# Designing a nanobody against a DUF1573 domain-containing protein

Target, a DUF1573 domain-containing protein: MKYFLAFIAVATFIGCDYADKTPPGTPLIPKEAFDSTKFTTIEWIDSTKDYGKITEGQKLDVSFRFKNTGDKPLIIRTVRPGCGCTAAEPPKEPVAPGGEGLIKASFNSQGREGHNSKDIYIEANTKGTQNHKVHFDVEVEKGK

Starting nanobody, numbered sequentially rather than by an antibody scheme: EVQLVESGGGLVQAGGSLRLSCVASGIGASLYVMAWYRQPPGNERDWVATIYGSVLFYADSVKGRFTVSRDNAKNTLYLQMNSLEPEDTATYYCWDPLKRIWGQGTLVTVSS

Predicted starting complex, target first:
Amino acid sequence: MKYFLAFIAVATFIGCDYADKTPPGTPLIPKEAFDSTKFTTIEWIDSTKDYGKITEGQKLDVSFRFKNTGDKPLIIRTVRPGCGCTAAEPPKEPVAPGGEGLIKASFNSQGREGHNSKDIYIEANTKGTQNHKVHFDVEVEKGK
Amino acid sequence: EVQLVESGGGLVQAGGSLRLSCVASGIGASLYVMAWYRQPPGNERDWVATIYGSVLFYADSVKGRFTVSRDNAKNTLYLQMNSLEPEDTATYYCWDPLKRIWGQGTLVTVSS
Repeated sequence: MKYFLAFIAVATFIGCDYADKTPPGTPLIPKEAFDSTKFTTIEWIDSTKDYGKITEGQKLDVSFRFKNTGDKPLIIRTVRPGCGCTAAEPPKEPVAPGGEGLIKASFNSQGREGHNSKDIYIEANTKGTQNHKVHFDVEVEKGK
Repeated sequence: EVQLVESGGGLVQAGGSLRLSCVASGIGASLYVMAWYRQPPGNERDWVATIYGSVLFYADSVKGRFTVSRDNAKNTLYLQMNSLEPEDTATYYCWDPLKRIWGQGTLVTVSS
């Protein structure tokens, strides 16, 4: 029962999922300003939305609500849209304990006829994971 | 497009004070998330301070000596620098992280 080293060709099932690039983002606050003693907890009220159908050329306003469920201010460090067709902004201020915040974005549908599936990547001072993703879908119809 | 212009740099004695200004202009200019960086001669650009809404962040090397603030009516970001040391000698830049725009910088020289 020795010499099945050919079955240890481990390359067949591993690696493809590890090759995905996370889009780079511009931090709003450098990592040097963060420490874990200032971490809080977050609850996403909505993190996936379907906006149905719009006409090409329209600008779609998209939003995602969250709560700060911890005892420290919730700070959005990074907001990175997955494509240039989407512009996104953090809240104007950190979100106080018990408060609600909003990730706002705007989607430009010009030249985007068809199904659009878009991600927005968020980093925040949150326990468990600092990395979050919100998602929206929209069907862009040709204008007449 | 947004432009950032720093001013207020100059030569100052150790222990002295300066106030730097960064004026933001153009369509879409905003100061709610802004930062100060500095580049000492022959060195990389270092983070100094960030203002995010009403919350302020400082590098350990300037904490207690520097204060960042803004005046939204004037679209101006400030850096008040007190108790200056020769190690604070650098070109100071303001930075808009959302638009990824640097100012042109203002030189601060602190003499012994």

All structures and binding outcomes here are computed predictions, not measurements.

## CDR1, CDR2 and CDR3 around target Leu28

Step 1 makes four changes in the binder's CDR1: serine 30 to asparagine, leucine 31 to methionine, valine 33 to proline and alanine 35 to histidine. Predicted binding is greatly improved, and this design becomes the reference, the best so far, on which further changes are made.

Ala35 has no steady target contact, whereas His35 hydrogen-bonds to the backbone of target Leu28. Pro33 rests against that leucine as valine did, and positions 30 and 31 remain without steady partners. The new hydrogen bond is a plausible source of the gain, but the four changes are not tested separately.

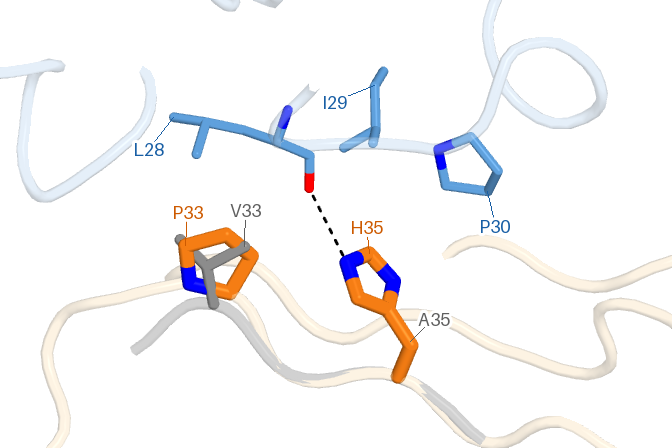
Alanine 35 to histidine and valine 33 to proline near target Leu28, Ile29 and Pro30, with the old binder overlaid on the new pose (old side chains gray, new ones orange, target residues blue). These views use one predicted model apiece and draw its polar contacts as dashes; the text counts only contacts that most of the models share.

Step 2 changes tyrosine 52 to phenylalanine in CDR2 and proline 97 to glutamate in CDR3. The design ranks far worse, and the reference stands.

In the reference, Tyr52 lies against target Leu28, Ile75, Lys92, Glu93 and Pro94 and hydrogen-bonds to the backbone of Pro91. The binder's Pro97 just grazes target Thr26, Pro27 and Leu28. The variant cannot be placed reliably, and this step alone cannot separate the lost hydroxyl from the added charge.

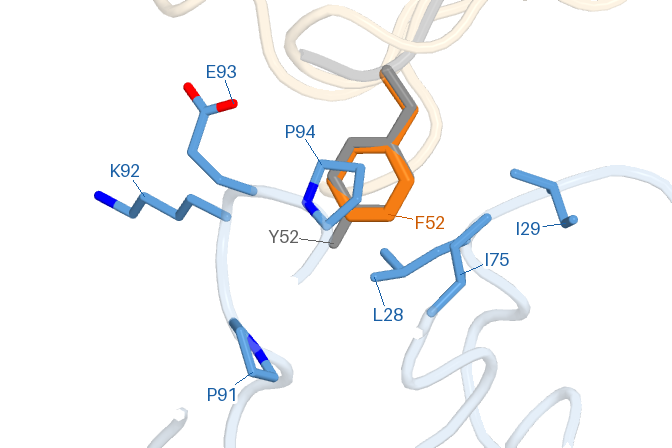
Tyrosine 52 to phenylalanine among target Leu28, Ile75 and Pro91 to Pro94.

Step 3 changes proline 33 to arginine in CDR1, and it scores far below the reference.

Arg33 keeps the contact with target Leu28 and adds a hydrogen bond to the backbone of Pro91. Contacts also form elsewhere, but binder Tyr52, Val55 and Phe57 lose target Lys92, Pro73 and Lys38, respectively. The long side chain may disturb the neighbouring fit by more than a hydrogen bond can repay.

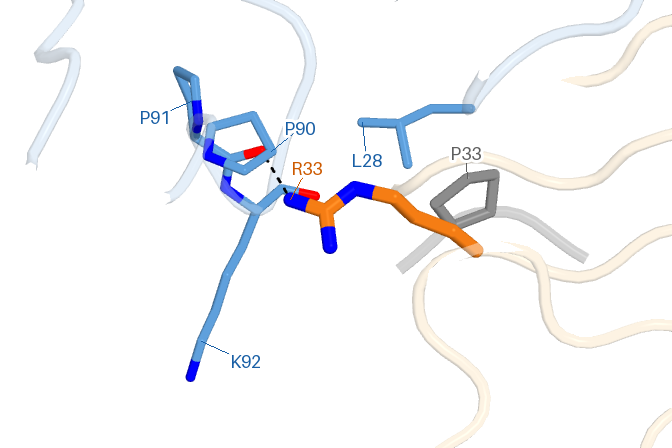
Proline 33 to arginine beside target Leu28, Pro90, Pro91 and Lys92.

Step 4 changes threonine 50 to glutamate and tyrosine 52 to histidine, both in CDR2. The modelled interface deteriorates sharply.

No dependable pose emerges, so only the old contacts offer clues. Thr50 lightly touches target Ile29 and Pro30, nonpolar residues that would offer a carboxylate little compensation for leaving water. Histidine is also smaller and more polar than tyrosine. Either change could be responsible.

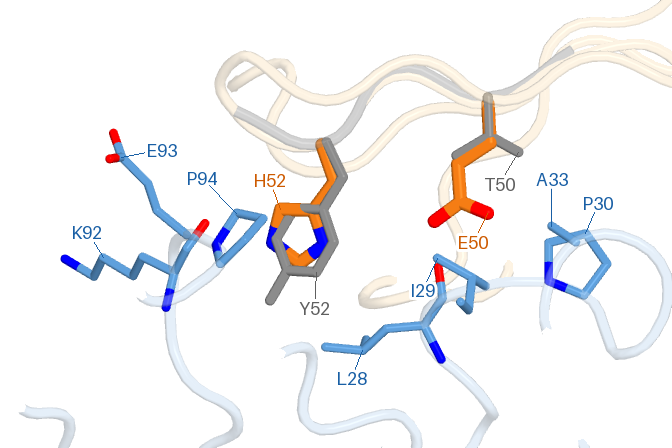
Tyrosine 52 to histidine and threonine 50 to glutamate, overlaid on the earlier pose near target Leu28, Ile29, Pro30 and Pro94.

Step 5 combines alanine 29 to phenylalanine, methionine 31 to isoleucine and histidine 35 to alanine in CDR1 with tyrosine 52 to lysine in CDR2. Predicted binding is greatly reduced.

The variant's placement is uncertain. Binder positions 29 and 31 have no steady contacts in the reference, which directs suspicion to the other two. Alanine cannot make histidine's hydrogen bond to target Leu28, and lysine replaces a broad aromatic surface with a flexible, charged chain.

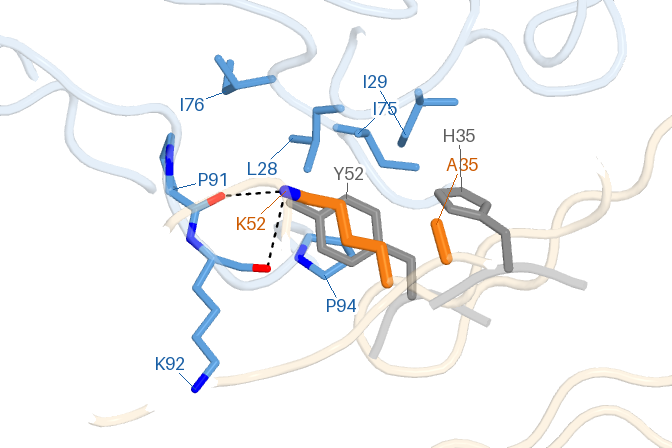
Tyrosine 52 to lysine and histidine 35 to alanine near target Leu28, Ile29, Ile75 and Lys92.

Step 6 changes proline 97 to glutamate alone. It ranks far worse than the reference.

Glu97 presses more closely on target Leu28 than proline did, but the pose shifts and binder Leu98 loses its own contact with that leucine. A charge probably suits this nonpolar spot poorly, and proline's ring may help hold CDR3 in shape. This change would be enough to explain step 2.

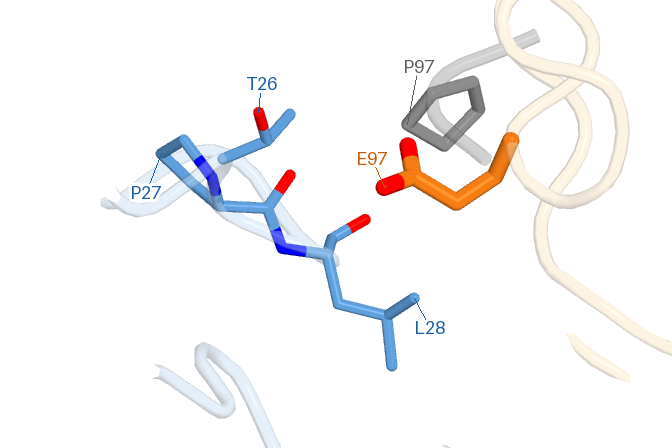
Proline 97 to glutamate beside target Thr26, Pro27 and Leu28.

## CDR contacts with target Leu28 and the Pro91 to Pro94 loop

Step 7 changes tyrosine 32 to glycine in CDR1 and tyrosine 52 to phenylalanine in CDR2. The design scores above the reference and replaces it.

Tyr32 only brushes target Lys92, so glycine gives up little contact. Phe52 meets the same target residues as tyrosine did, apart from the hydrogen bond to Pro91, which appears dispensable. Binder His35 now also touches target Ile29, and binder Leu98 reaches target Lys92. The partners may settle together more closely, though neither change can be credited alone.

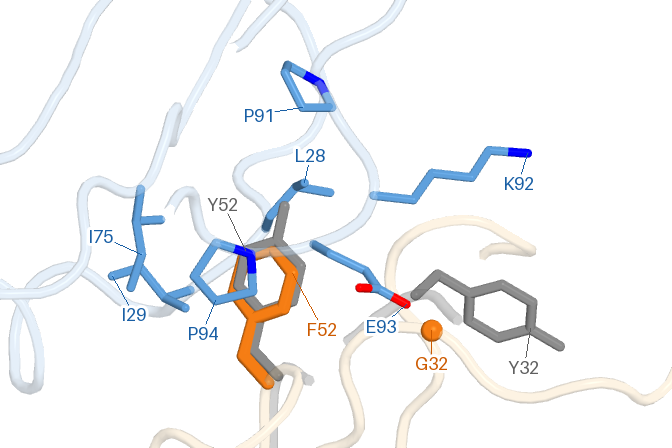
Tyrosine 52 to phenylalanine and tyrosine 32 to glycine near target Leu28, Ile75 and Pro91 to Pro94.

Step 8 changes proline 33 to tyrosine in CDR1 and proline 97 to serine in CDR3. Against the new reference, predicted binding is much reduced.

Both new residues still touch target Leu28, and both add hydrogen bonds to the target backbone, Tyr33 at Pro91 and Ser97 at Leu28. However, binder Phe52 loses its contact with Leu28. Bulk at position 33 may crowd the interface, as suspected for arginine, or removing the prolines may loosen the loops.

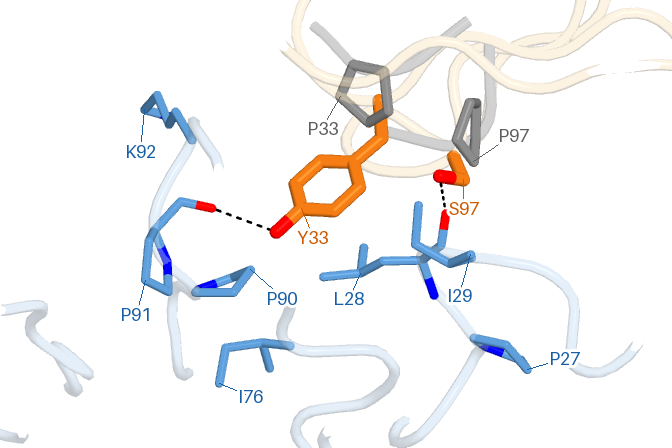
Proline 33 to tyrosine and proline 97 to serine near target Leu28, Ile29, Pro91 and Lys92.

Step 9 changes phenylalanine 52 to leucine, glycine 53 to tyrosine and leucine 56 to isoleucine in CDR2, plus leucine 98 to methionine in CDR3. The result scores far below the reference.

Leu52 keeps target Leu28, Ile75 and Pro94 but loses Lys92 and Glu93, which binder Tyr53 now touches. Position 56 gives up only a faint contact with target Lys38. Met98 retains target Lys92, but both it and Pro97 lose Leu28. Thinner coverage of this leucine and the missing ring at position 52 are both plausible costs.

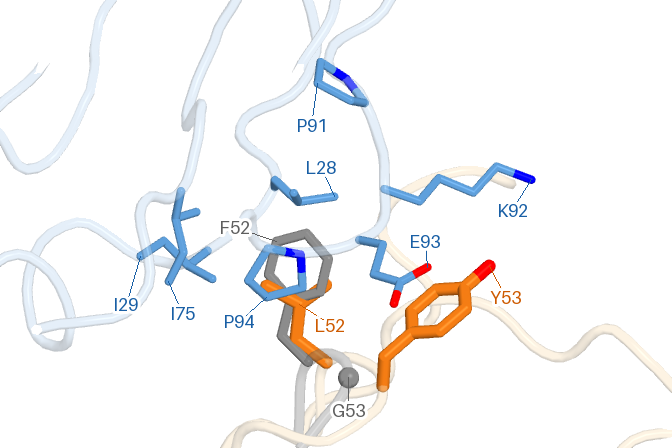
Phenylalanine 52 to leucine and glycine 53 to tyrosine beside target Leu28, Ile75 and Lys92 to Pro94.

## The surface around target Ile29, Ala33 and Ile75

Step 10 pairs proline 33 to tyrosine with phenylalanine 57 to tyrosine. The modelled interface deteriorates severely.

In the reference, Phe57 of CDR2 sits against target Ile29, Ala33, Lys38 and Ile75, while Pro33 meets target Leu28. The variant yields no trustworthy pose to compare. Tyr33 also features in step 8 and is the likelier cause, although neither step isolates it.

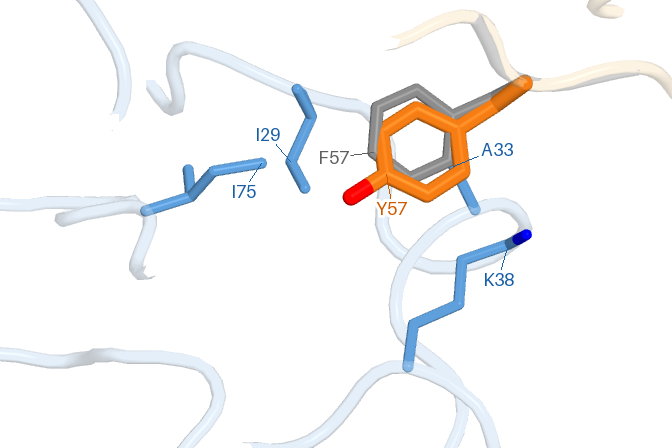
Phenylalanine 57 to tyrosine, overlaid on the earlier pose beside target Ile29, Ala33, Lys38 and Ile75.

Step 11 changes glycine 53 to tyrosine and phenylalanine 57 to leucine in CDR2, with proline 97 to glycine and leucine 98 to isoleucine in CDR3. This design ranks worse.

Of phenylalanine's partners, Leu57 keeps only target Ala33. Ile98 holds on to target Leu28, but Gly97 loses it, and binder Arg100 loses its hydrogen bond to target Thr26. These losses seem to outweigh the gains: Tyr53 meets target Glu93 and Pro94, and binder Lys63 forms a salt bridge with target Asp35.

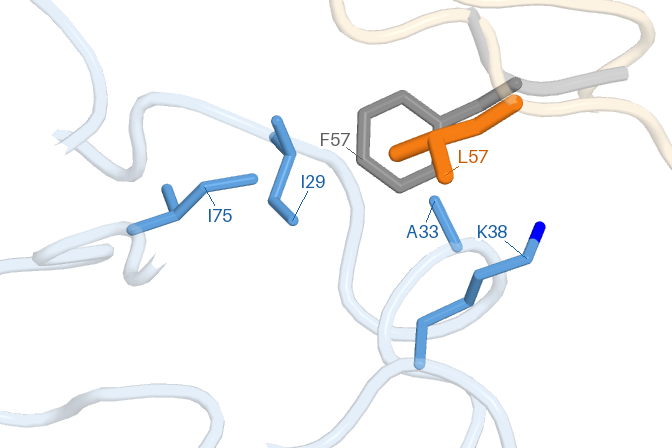
Phenylalanine 57 to leucine among target Ile29, Ala33, Lys38 and Ile75.

Step 12 changes only histidine 35 to tyrosine in CDR1. Predicted binding is sharply reduced.

His35 hydrogen-bonds to the backbone of target Leu28 and leans on Ile29, whereas the tyrosine variant cannot be positioned with confidence. Tyrosine can donate a hydrogen bond too, but from much farther out on a larger ring. Histidine's size and reach probably match this site better.

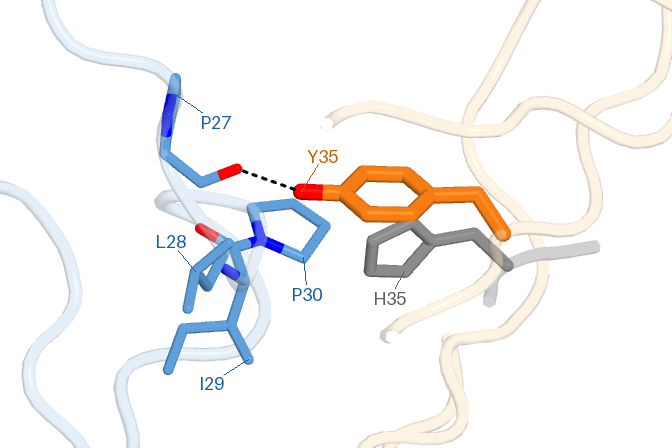
Histidine 35 to tyrosine beside target Pro27, Leu28, Ile29 and Pro30.

Step 13 changes phenylalanine 57 to tyrosine on its own. The modelled interface improves, and this design becomes the reference.

Tyr57 keeps target Ala33, Lys38 and Ile75, loses Ile29 and shows no new hydrogen bond, so the contacts do not explain the gain. The result does point to Tyr33 as the problem in step 10: a helpful change can be masked by its companion.

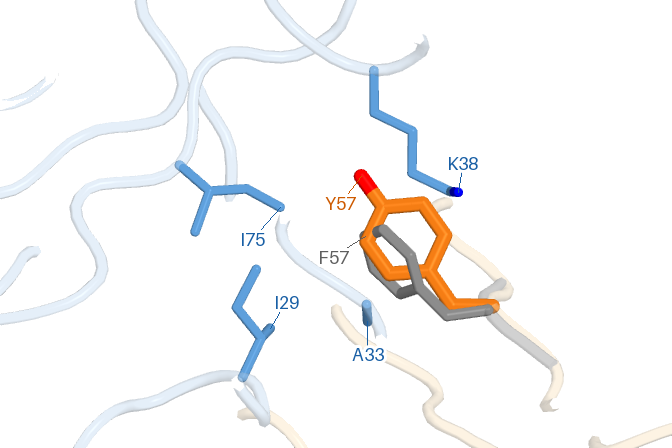
Phenylalanine 57 to tyrosine near target Ile29, Ala33, Lys38 and Ile75.

Step 14 changes tyrosine 57 to leucine, and it scores below the reference.

Leu57 retains target Ala33 and Lys38 and regains Ile29, but loses Ile75. Both aromatic residues reach Ile75, while leucine misses it here and in step 11. A ring therefore seems better able to span this patch.

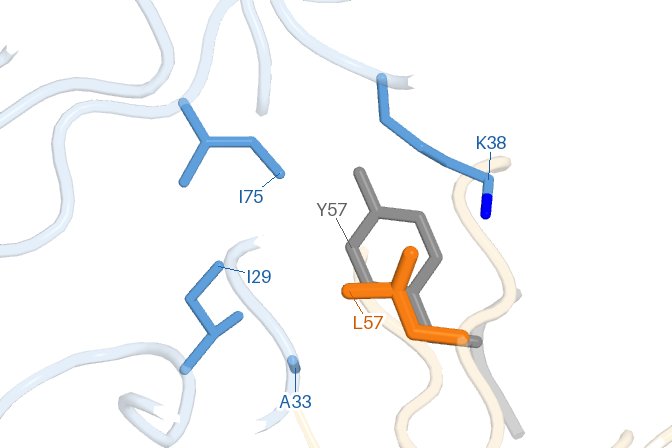
Tyrosine 57 to leucine beside target Ile29, Ala33, Lys38 and Ile75.

Step 15 changes histidine 35 to lysine in CDR1 and phenylalanine 52 to leucine in CDR2. It ranks far worse than the reference.

No reliable arrangement of the complex is found. The changes remove both the ring that hydrogen-bonds to target Leu28 and the ring that lies between Leu28, Ile75 and the Lys92 to Pro94 stretch. Lysine and leucine presumably reproduce those fits poorly, but their separate costs are unknown.

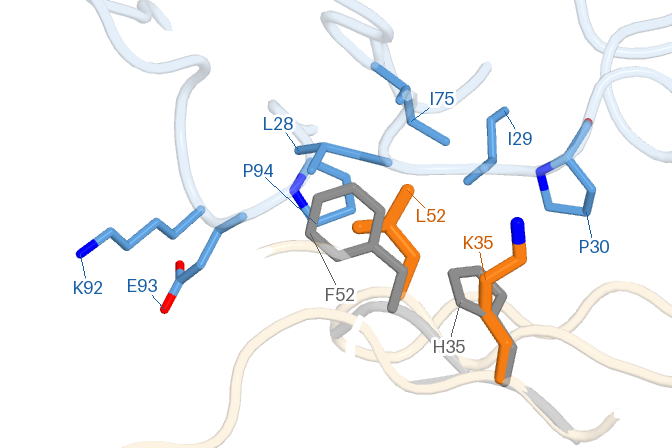
Phenylalanine 52 to leucine and histidine 35 to lysine, overlaid on the earlier pose near target Leu28, Ile29, Ile75 and Pro94.

## The interface as a whole

The best design overall is that of step 13: EVQLVESGGGLVQAGGSLRLSCVASGIGANMGPMHWYRQPPGNERDWVATIFGSVLYYADSVKGRFTVSRDNAKNTLYLQMNSLEPEDTATYYCWDPLKRIWGQGTLVTVSS

It ranks far better than the start, and its interface is predicted with confidence. It carries Asn30, Met31, Pro33 and His35 from step 1, Gly32 and Phe52 from step 7, and Tyr57 from step 13.

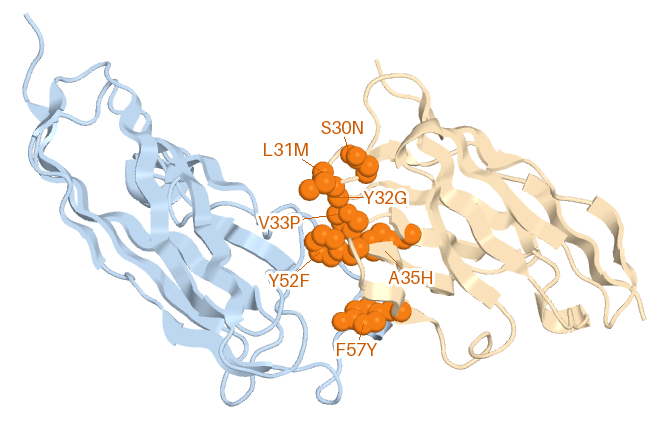
The final complex, with the target pale blue, the binder pale orange and side chains that differ from the start as orange spheres.

The predictions favor a binder that surrounds target Leu28 with nonpolar side chains, here Pro33, Phe52, Pro97 and Leu98, while His35 hydrogen-bonds to its backbone. They also favor aromatic rings on target Ile75: Phe52, extending to target Lys92 through Pro94, and Tyr57, extending to target Ala33 and Lys38. Binder residues that are never varied complete the interface: framework Trp47 on target Pro30, Glu32 and Ala33, Val55 on target Pro73 and Pro94, and Arg100 on target Thr26.

Single changes argue against arginine at binder position 33, tyrosine at 35, leucine at 57 and glutamate at 97. Combined changes cast doubt, less directly, on tyrosine at 33 and on histidine, lysine or leucine at 52. Throughout, the predictions favor preserving the close fit around target Leu28 over adding hydrogen bonds that disturb it.